# Mutating a nanobody against YbaA

The target is the uncharacterized protein YbaA from Escherichia coli O157:H7: MKYVDGFVVAVPADKKDAYREMAAKAAPLFKEFGALRIVECWASDVPDGKVTDFRMAVKAEENEEVVFSWIEYPSKEVRDAANQKMMSDPRMKEFGESMPFDGKRMIYGGFESIIDE

The starting nanobody, numbered sequentially along its chain: EVQLVESGGGLVQPGGSLRLSCAASGFTQLFYYLSWVRQAPGKGLEWVATISTFGNEKYYVDSVKGRFTISRDNAKKSLYLQMNSLRAEDTAVYYCARSLVGQVPDPDNLYFDHRGQGTLVTVSS

The predicted pose of the binder on its target:
Amino acid sequence: MKYVDGFVVAVPADKKDAYREMAAKAAPLFKEFGALRIVECWASDVPDGKVTDFRMAVKAEENEEVVFSWIEYPSKEVRDAANQKMMSDPRMKEFGESMPFDGKRMIYGGFESIIDE
Amino acid sequence: EVQLVESGGGLVQPGGSLRLSCAASGFTQLFYYLSWVRQAPGKGLEWVATISTFGNEKYYVDSVKGRFTISRDNAKKSLYLQMNSLRAEDTAVYYCARSLVGQVPDPDNLYFDHRGQGTLVTVSS
Repeated sequence: MKYVDGFVVAVPADKKDAYREMAAKAAPLFKEFGALRIVECWASDVPDGKVTDFRMAVKAEENEEVVFSWIEYPSKEVRDAANQKMMSDPRMKEFGESMPFDGKRMIYGGFESIIDE
Repeated sequence: EVQLVESGGGLVQPGGSLRLSCAASGFTQLFYYLSWVRQAPGKGLEWVATISTFGNEKYYVDSVKGRFTISRDNAKKSLYLQMNSLRAEDTAVYYCARSLVGQVPDPDNLYFDHRGQGTLVTVSS
């Protein structure tokens, strides 16, 4: 069963191209370290909820859109090893310096697949 | 399990120096900033310094700027605080703490989900 790192991020709408460019540069590095698939999704039809919704989850501001993304790994062991290698890789430092969003409001976690059809 | 273990505290005279260490284990550190926070006797927690995952951003509370230096060694999974020109008001228990990438504590809002057990620094004549 796959292991998944999931992310929800609020990105200023005028920084969509910058976000896409950063994600495109980062994806090959994740794959080099063992990721099977990286998907980055920009909000298209995200409803407003009364109790909760994607925008509320990240406290998205009026000028921001929600990104929903994930990274698939073959196992938690591969995911943990990949993350450790990335911490020592100087190419990853570039991405930490130039994030086009407020990382304070990013949410993320690691998830075990319970259905993978 | 998440473990943050501080060391290097002790008794030092005003104007002296100490270097604190924190051994971090049990979690994937790629998604975390690391911080030092402190608690003086009879007071609440105070944020001291934060370092980004790769060390390219460092943040300090104003009272320690120019005297304290935060650093991390990702290969050794270690966080450090070099404290120079120590003053009596630096007397506190110092804790190593983690927060998510991009979450930098500020003096009014401390955000971290785990901290260690602390190491005591006493600055006294």

All structures and binding outcomes here are computed predictions, not measurements.

## Tyr32→Phe

Binder Tyr32 grazes target Tyr108. Is Tyr32→Phe a good or bad idea for binding?

Result: Neither, really. Predicted binding holds steady, and the start remains the running best. Phe32 makes no lasting contact, so the hydroxyl seems dispensable here.

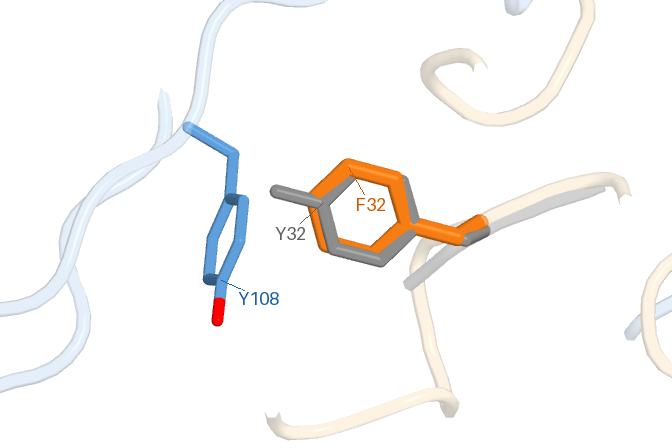
Tyr32→Phe, with the old side chain gray, the new one orange and target Tyr108 blue. Dashes in these pictures mark polar contacts in a single prediction; the description keeps to bonds found in a majority of the models.

## Val101→Ala and Asp108→Glu

Binder Val101 rests against target Met99; binder Asp108 has no stable partner. Are these mutations harmful or helpful?

Result: Harmful, by prediction. No reliable pose emerges. Alanine may sacrifice hydrophobic contact, but either mutation could be responsible.

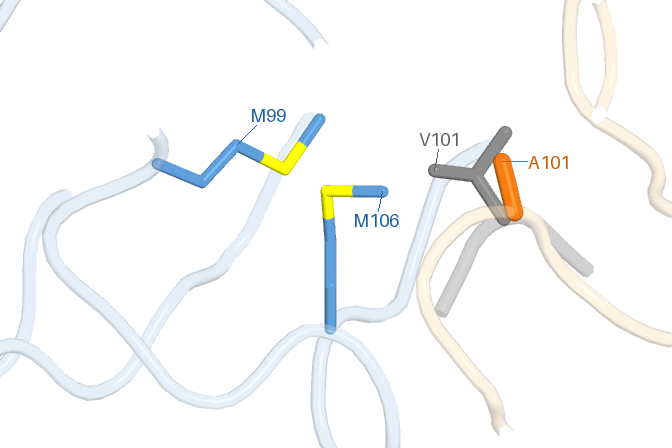
Val101→Ala with target Met99 and Met106.

## Asn109→Asp

Binder Asn109 makes no lasting target contact. Claim: the Asn109→Asp mutant and the running best bind about equally. True or false?

Result: False; predicted binding is worse. The nanobody's placement becomes uncertain, which the contacts do not explain.

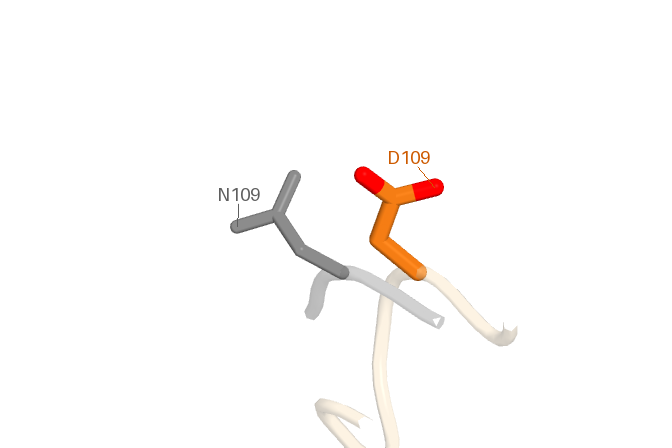
Asn109→Asp, with no target residue near enough to draw.

## Leu30→Tyr and Gly102→Tyr

Binder Leu30 nestles against target Asn83, Met86 and Met87, while binder Gly102 brushes target Gly103 and Lys104. Two tyrosines: good idea or bad?

Result: Bad idea; predicted binding drops. No convincing pose forms, perhaps because one or both rings lack room.

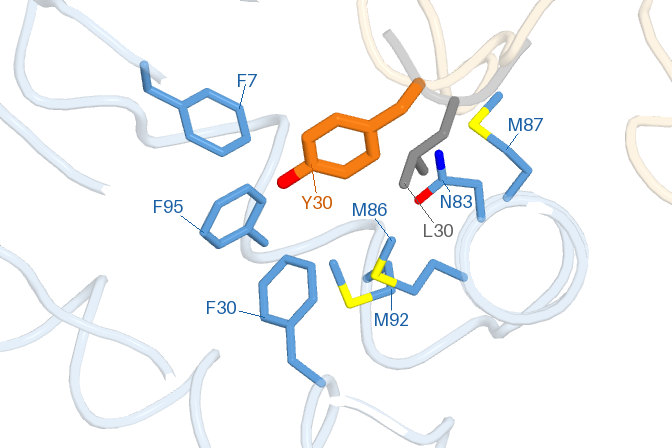
Leu30→Tyr with target residues including Phe30, Asn83, Met86 and Met87.

## Thr28→Trp and Asp106→Thr

Binder Thr28 hydrogen-bonds to target Arg79 and Asp80 and touches Asn83; binder Asp106 skims target Lys104. Does this pair harm or help?

Result: It harms predicted binding. The pose is unreliable; bulky tryptophan may suit this polar helix surface poorly, though it is not tested alone.

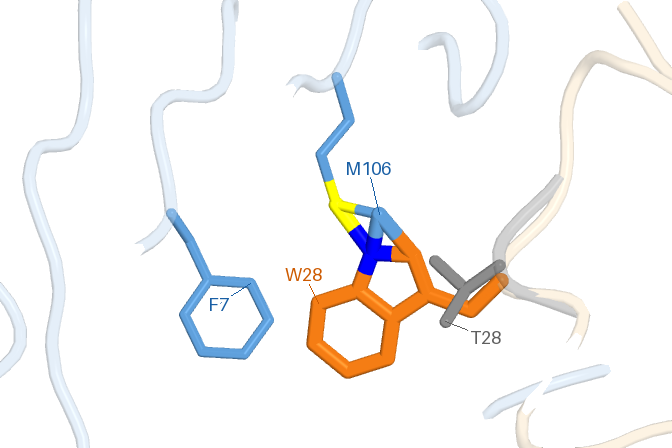
Thr28→Trp with target Phe7 and Met106, the old binder overlaid on the new pose.

## Phe31→Ile and Asn56→His

Binder Phe31 contacts target Phe7 and Tyr108; binder Asn56 meets target Glu97. True or false: this mutant binds about as well as the running best?

Result: False; it is predicted to bind worse, with no dependable pose. Lost aromatic packing is one possible cause.

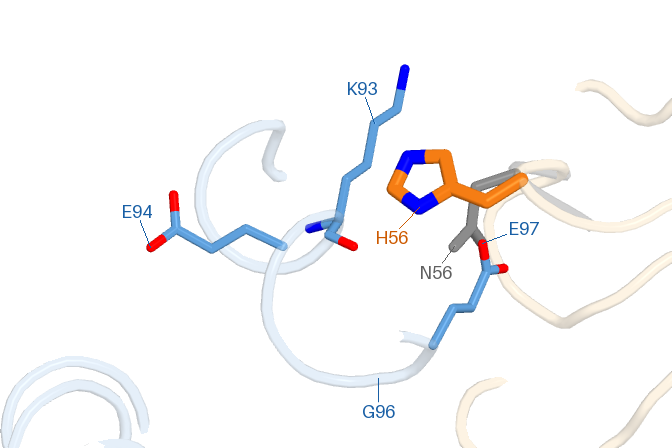
Asn56→His with target Lys93, Glu94, Gly96 and Glu97.

## Gln29→Asn and Leu100→Pro

Binder Gln29 lies against target Met87, and binder Leu100 against target Tyr108. A shorter amide and a proline: good idea or bad?

Result: Good idea; predicted affinity rises greatly, making this the running best. The pose shifts. Asn29 hydrogen-bonds to target Arg79 and touches Tyr108, while binder Thr28 gains backbone hydrogen bonds to target Arg79 and Asn83. Pro100 has no lasting contact but may constrain the CDR3 loop. Neither mutation can take sole credit.

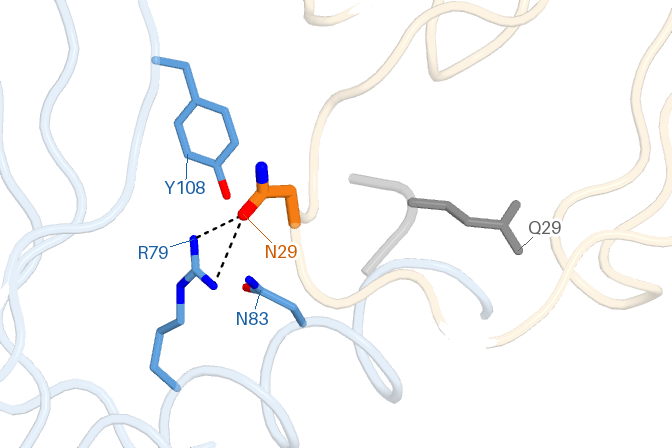
Gln29→Asn with target Arg79, Asn83 and Tyr108, the old binder overlaid on the new pose.

## Tyr33→Thr and Glu57→Lys

Binder Tyr33 now hydrogen-bonds to the backbone of target Gly103 and Lys104 and leans on Lys104. Binder Glu57 also bonds to Gly103's backbone, close to the similarly negative target Asp102. Is replacing both harmful or helpful?

Result: Harmful, the prediction says. Thr33 loses its hold, and Lys57 only grazes target Gly96 and Glu97. The lost hydrogen bonds probably outweigh any relief from repulsion.

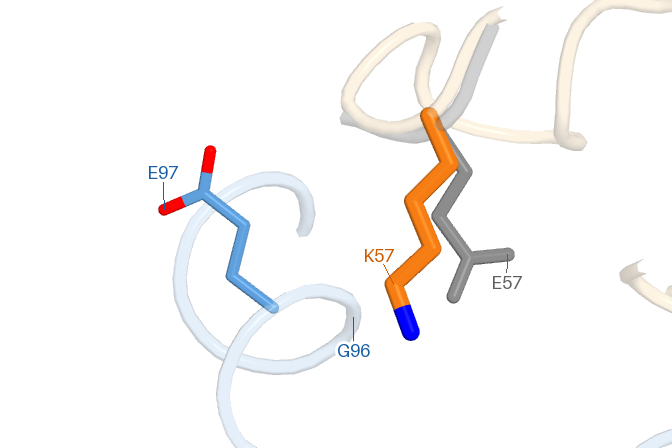
Glu57→Lys with target Gly96 and Glu97, the old binder overlaid on the new pose.

## Asn29→Ser

Binder Asn29 engages target Arg79 and Tyr108. Claim: serine serves about equally well. True or false?

Result: True, as modelled; the running best keeps Asn29. Ser29 makes only glancing contacts, suggesting that asparagine's hydrogen bond to Arg79 is not essential.

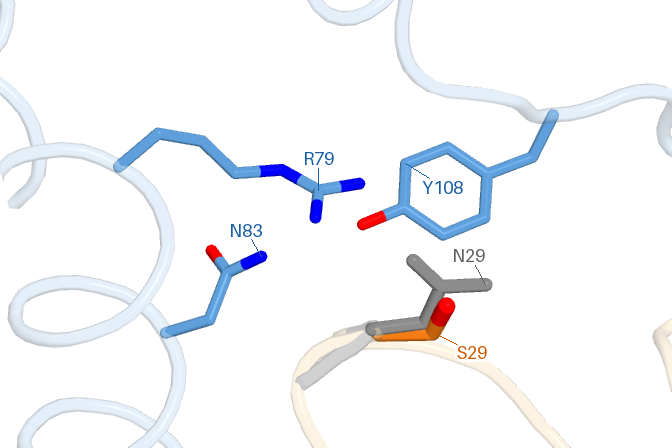
Asn29→Ser with target Arg79, Asn83 and Tyr108.

## Tyr33→Ser

Binder Tyr33 holds target Gly103 and Lys104. Is Tyr33→Ser a good or bad idea?

Result: Bad idea; computed binding falls. Ser33 keeps no stable contact. Like threonine, serine offers a hydroxyl but probably lacks tyrosine's reach and packing surface.

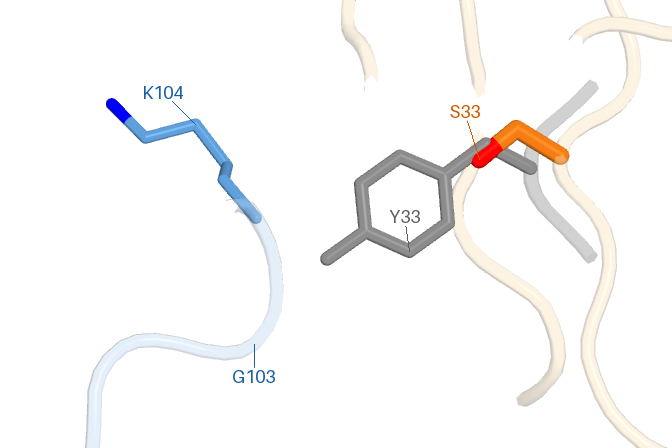
Tyr33→Ser with target Gly103 and Lys104.

## Thr28→His and Gly102→Tyr

Binder Thr28 bonds through its backbone to target Arg79 and Asn83 and touches Asp80. Binder Gly102 skims target Gly103 through Met106. Are rings here harmful or helpful?

Result: Very harmful to predicted binding, leaving no trustworthy pose. Both mutants carrying Gly102→Tyr suffer, hinting at crowding there, although both also carry another mutation.

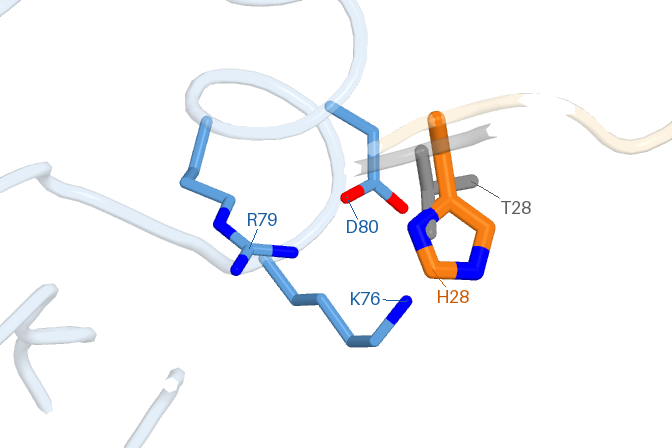
Thr28→His with target Lys76, Arg79 and Asp80.

## Glu57→Lys and Pro105→Thr

Binder Glu57 bonds to target Gly103 beside Asp102; binder Pro105 has no regular partner. True or false: these mutations leave binding about the same?

Result: False; modelled binding weakens. Neither new residue holds the target. Reversing the charge costs a hydrogen bond, while losing proline might loosen CDR3; either could matter.

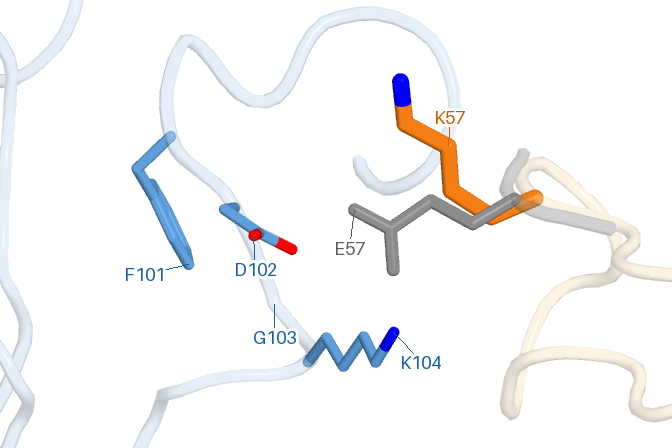
Glu57→Lys with target Phe101, Asp102, Gly103 and Lys104.

## Val104→Tyr

Binder Val104 sits against target Lys104. Val104→Tyr: good idea or bad?

Result: Good idea; predicted affinity rises, and this becomes the running best. Tyr104 still meets Lys104. Binder Tyr59 gains a hydrogen bond to that lysine, binder Asn74 gains one to target Met87's backbone, and binder Phe54 reaches target Phe95. The benefit may therefore be indirect.

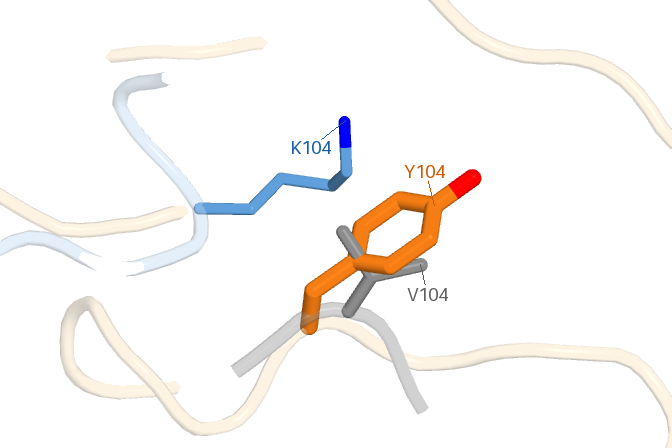
Val104→Tyr with target Lys104.

## Thr28→Tyr and Phe31→Trp

Binder Thr28 meets target Arg79, Asp80 and Asn83. Binder Phe31 sits among target Phe7, Phe95, Met99, Met106 and Tyr108. Does enlarging both harm or help?

Result: It harms computed binding. Tyr28 preserves threonine's contacts, but Trp31 loses Phe95 and Met99. Tryptophan may fit this hydrophobic patch poorly, though the pairing prevents firm blame.

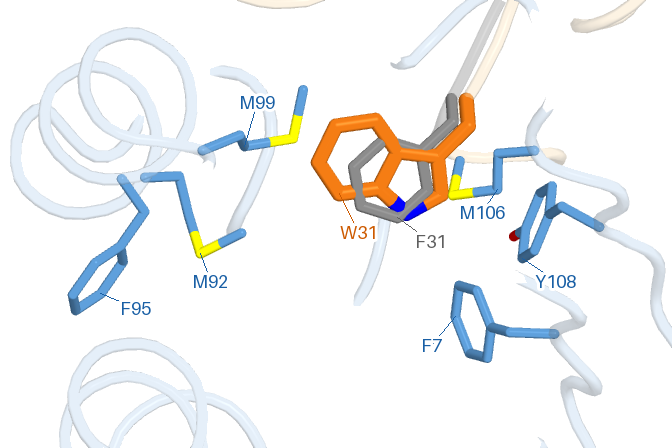
Phe31→Trp with target Phe7, Met92, Phe95, Met99, Met106 and Tyr108.

## Val101→Pro and Tyr104→Val

Binder Val101 now touches target Met106 and Tyr108; binder Tyr104 touches target Lys104. Claim: this mutant roughly matches the running best. True or false?

Result: False; it is predicted to bind slightly better and becomes the running best. Pro101 retains Met106, Val104 retains Lys104, and binder Tyr33 adds packing against target Gly103. With valine restored, only Pro101 distinguishes this design from the Gln29→Asn, Leu100→Pro mutant, so proline appears useful, perhaps by stiffening CDR3.

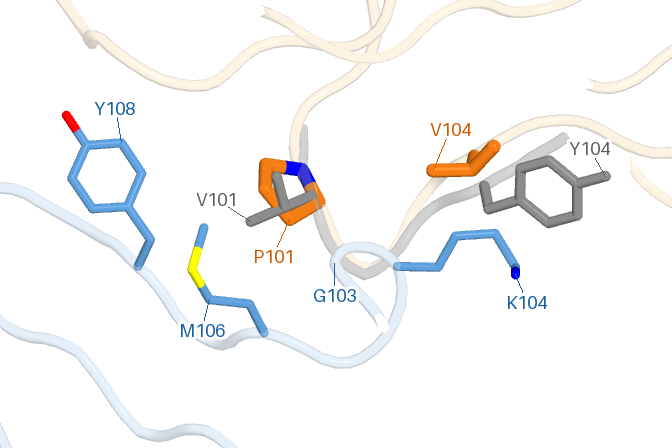
Val101→Pro and Tyr104→Val with target Gly103, Lys104, Met106 and Tyr108.

## Leu30→Ile and Tyr33→Thr

Binder Leu30 contacts target Phe30, Asn83, Met86 and Met87, and its backbone bonds to Tyr108. Binder Tyr33 grips target Gly103 and Lys104. Is this pair a good or bad idea?

Result: Bad idea; predicted binding drops sharply. Ile30 loses target Phe30 and Tyr108, Thr33 disengages, and binder Asn29 and Phe31 shed contacts. Isoleucine's branching near the backbone may compound the loss of tyrosine.

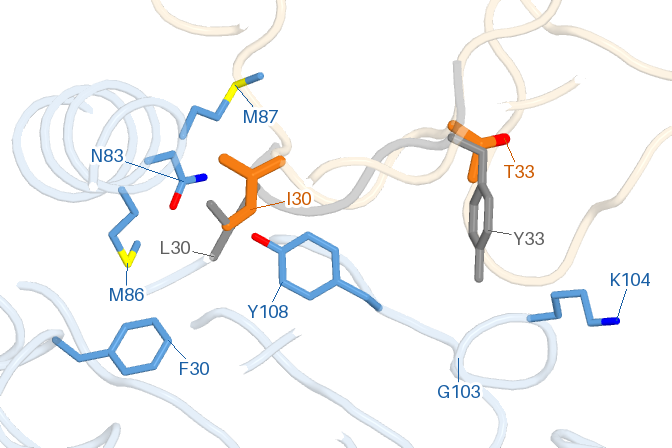
Leu30→Ile and Tyr33→Thr with target residues including Phe30, Met87, Gly103, Lys104 and Tyr108.

## Thr53→Ser and Asn109→Asp

Binder Thr53 brushes target Met87; binder Asn109 has no stable partner. Are these mutations harmful or helpful?

Result: Harmful, as computed. Neither replacement holds the target, and binder Phe54 loses target Phe95 and Gly96. Asn109→Asp hurts the starting design by itself, so it may contribute here.

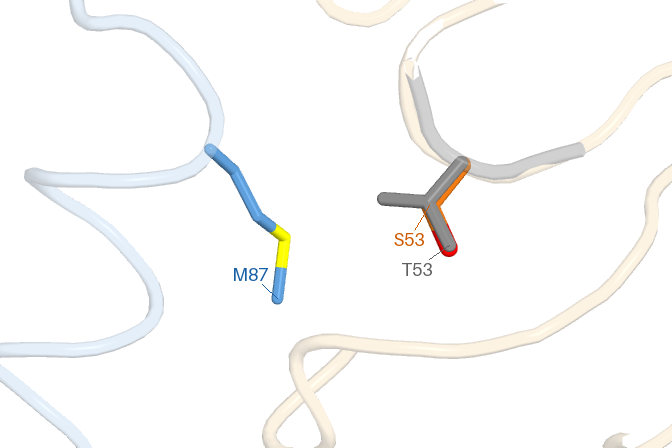
Thr53→Ser with target Met87.

## What YbaA wants from a binder

The overall best carries Gln29→Asn, Leu100→Pro and Val101→Pro and is predicted to bind far better than the start, in a confidently modelled pose.

Its sequence: EVQLVESGGGLVQPGGSLRLSCAASGFTNLFYYLSWVRQAPGKGLEWVATISTFGNEKYYVDSVKGRFTISRDNAKKSLYLQMNSLRAEDTAVYYCARSPPGQVPDPDNLYFDHRGQGTLVTVSS

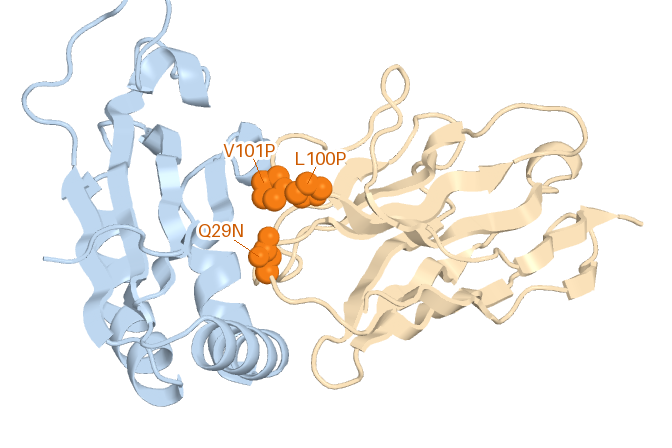
The final complex, with the target pale blue, the binder pale orange and side chains that differ from the start as orange spheres.

The predictions favor a CDR1 anchor of closely fitting hydrophobic side chains: leucine at binder position 30 against target Phe30, Met86 and Met87, and phenylalanine at 31 among the target's aromatics and methionines. Beside them, Thr28 supplies backbone hydrogen bonds, and position 29 accepts a small polar residue, asparagine or serine.

Around target Gly103 and Lys104, they favor tyrosine's long reach at binder position 33, supported by hydrogen bonds from binder Glu57, Tyr59 and Gly102. Binder Phe54 adds aromatic packing, while prolines at 100 and 101 may steady CDR3.

They disfavor shortening binder Tyr33 or introducing aspartate at 109. On the weaker evidence of paired mutations, they also discourage rings at 28 or 102, lysine at 57, and reshaping Leu30 or Phe31.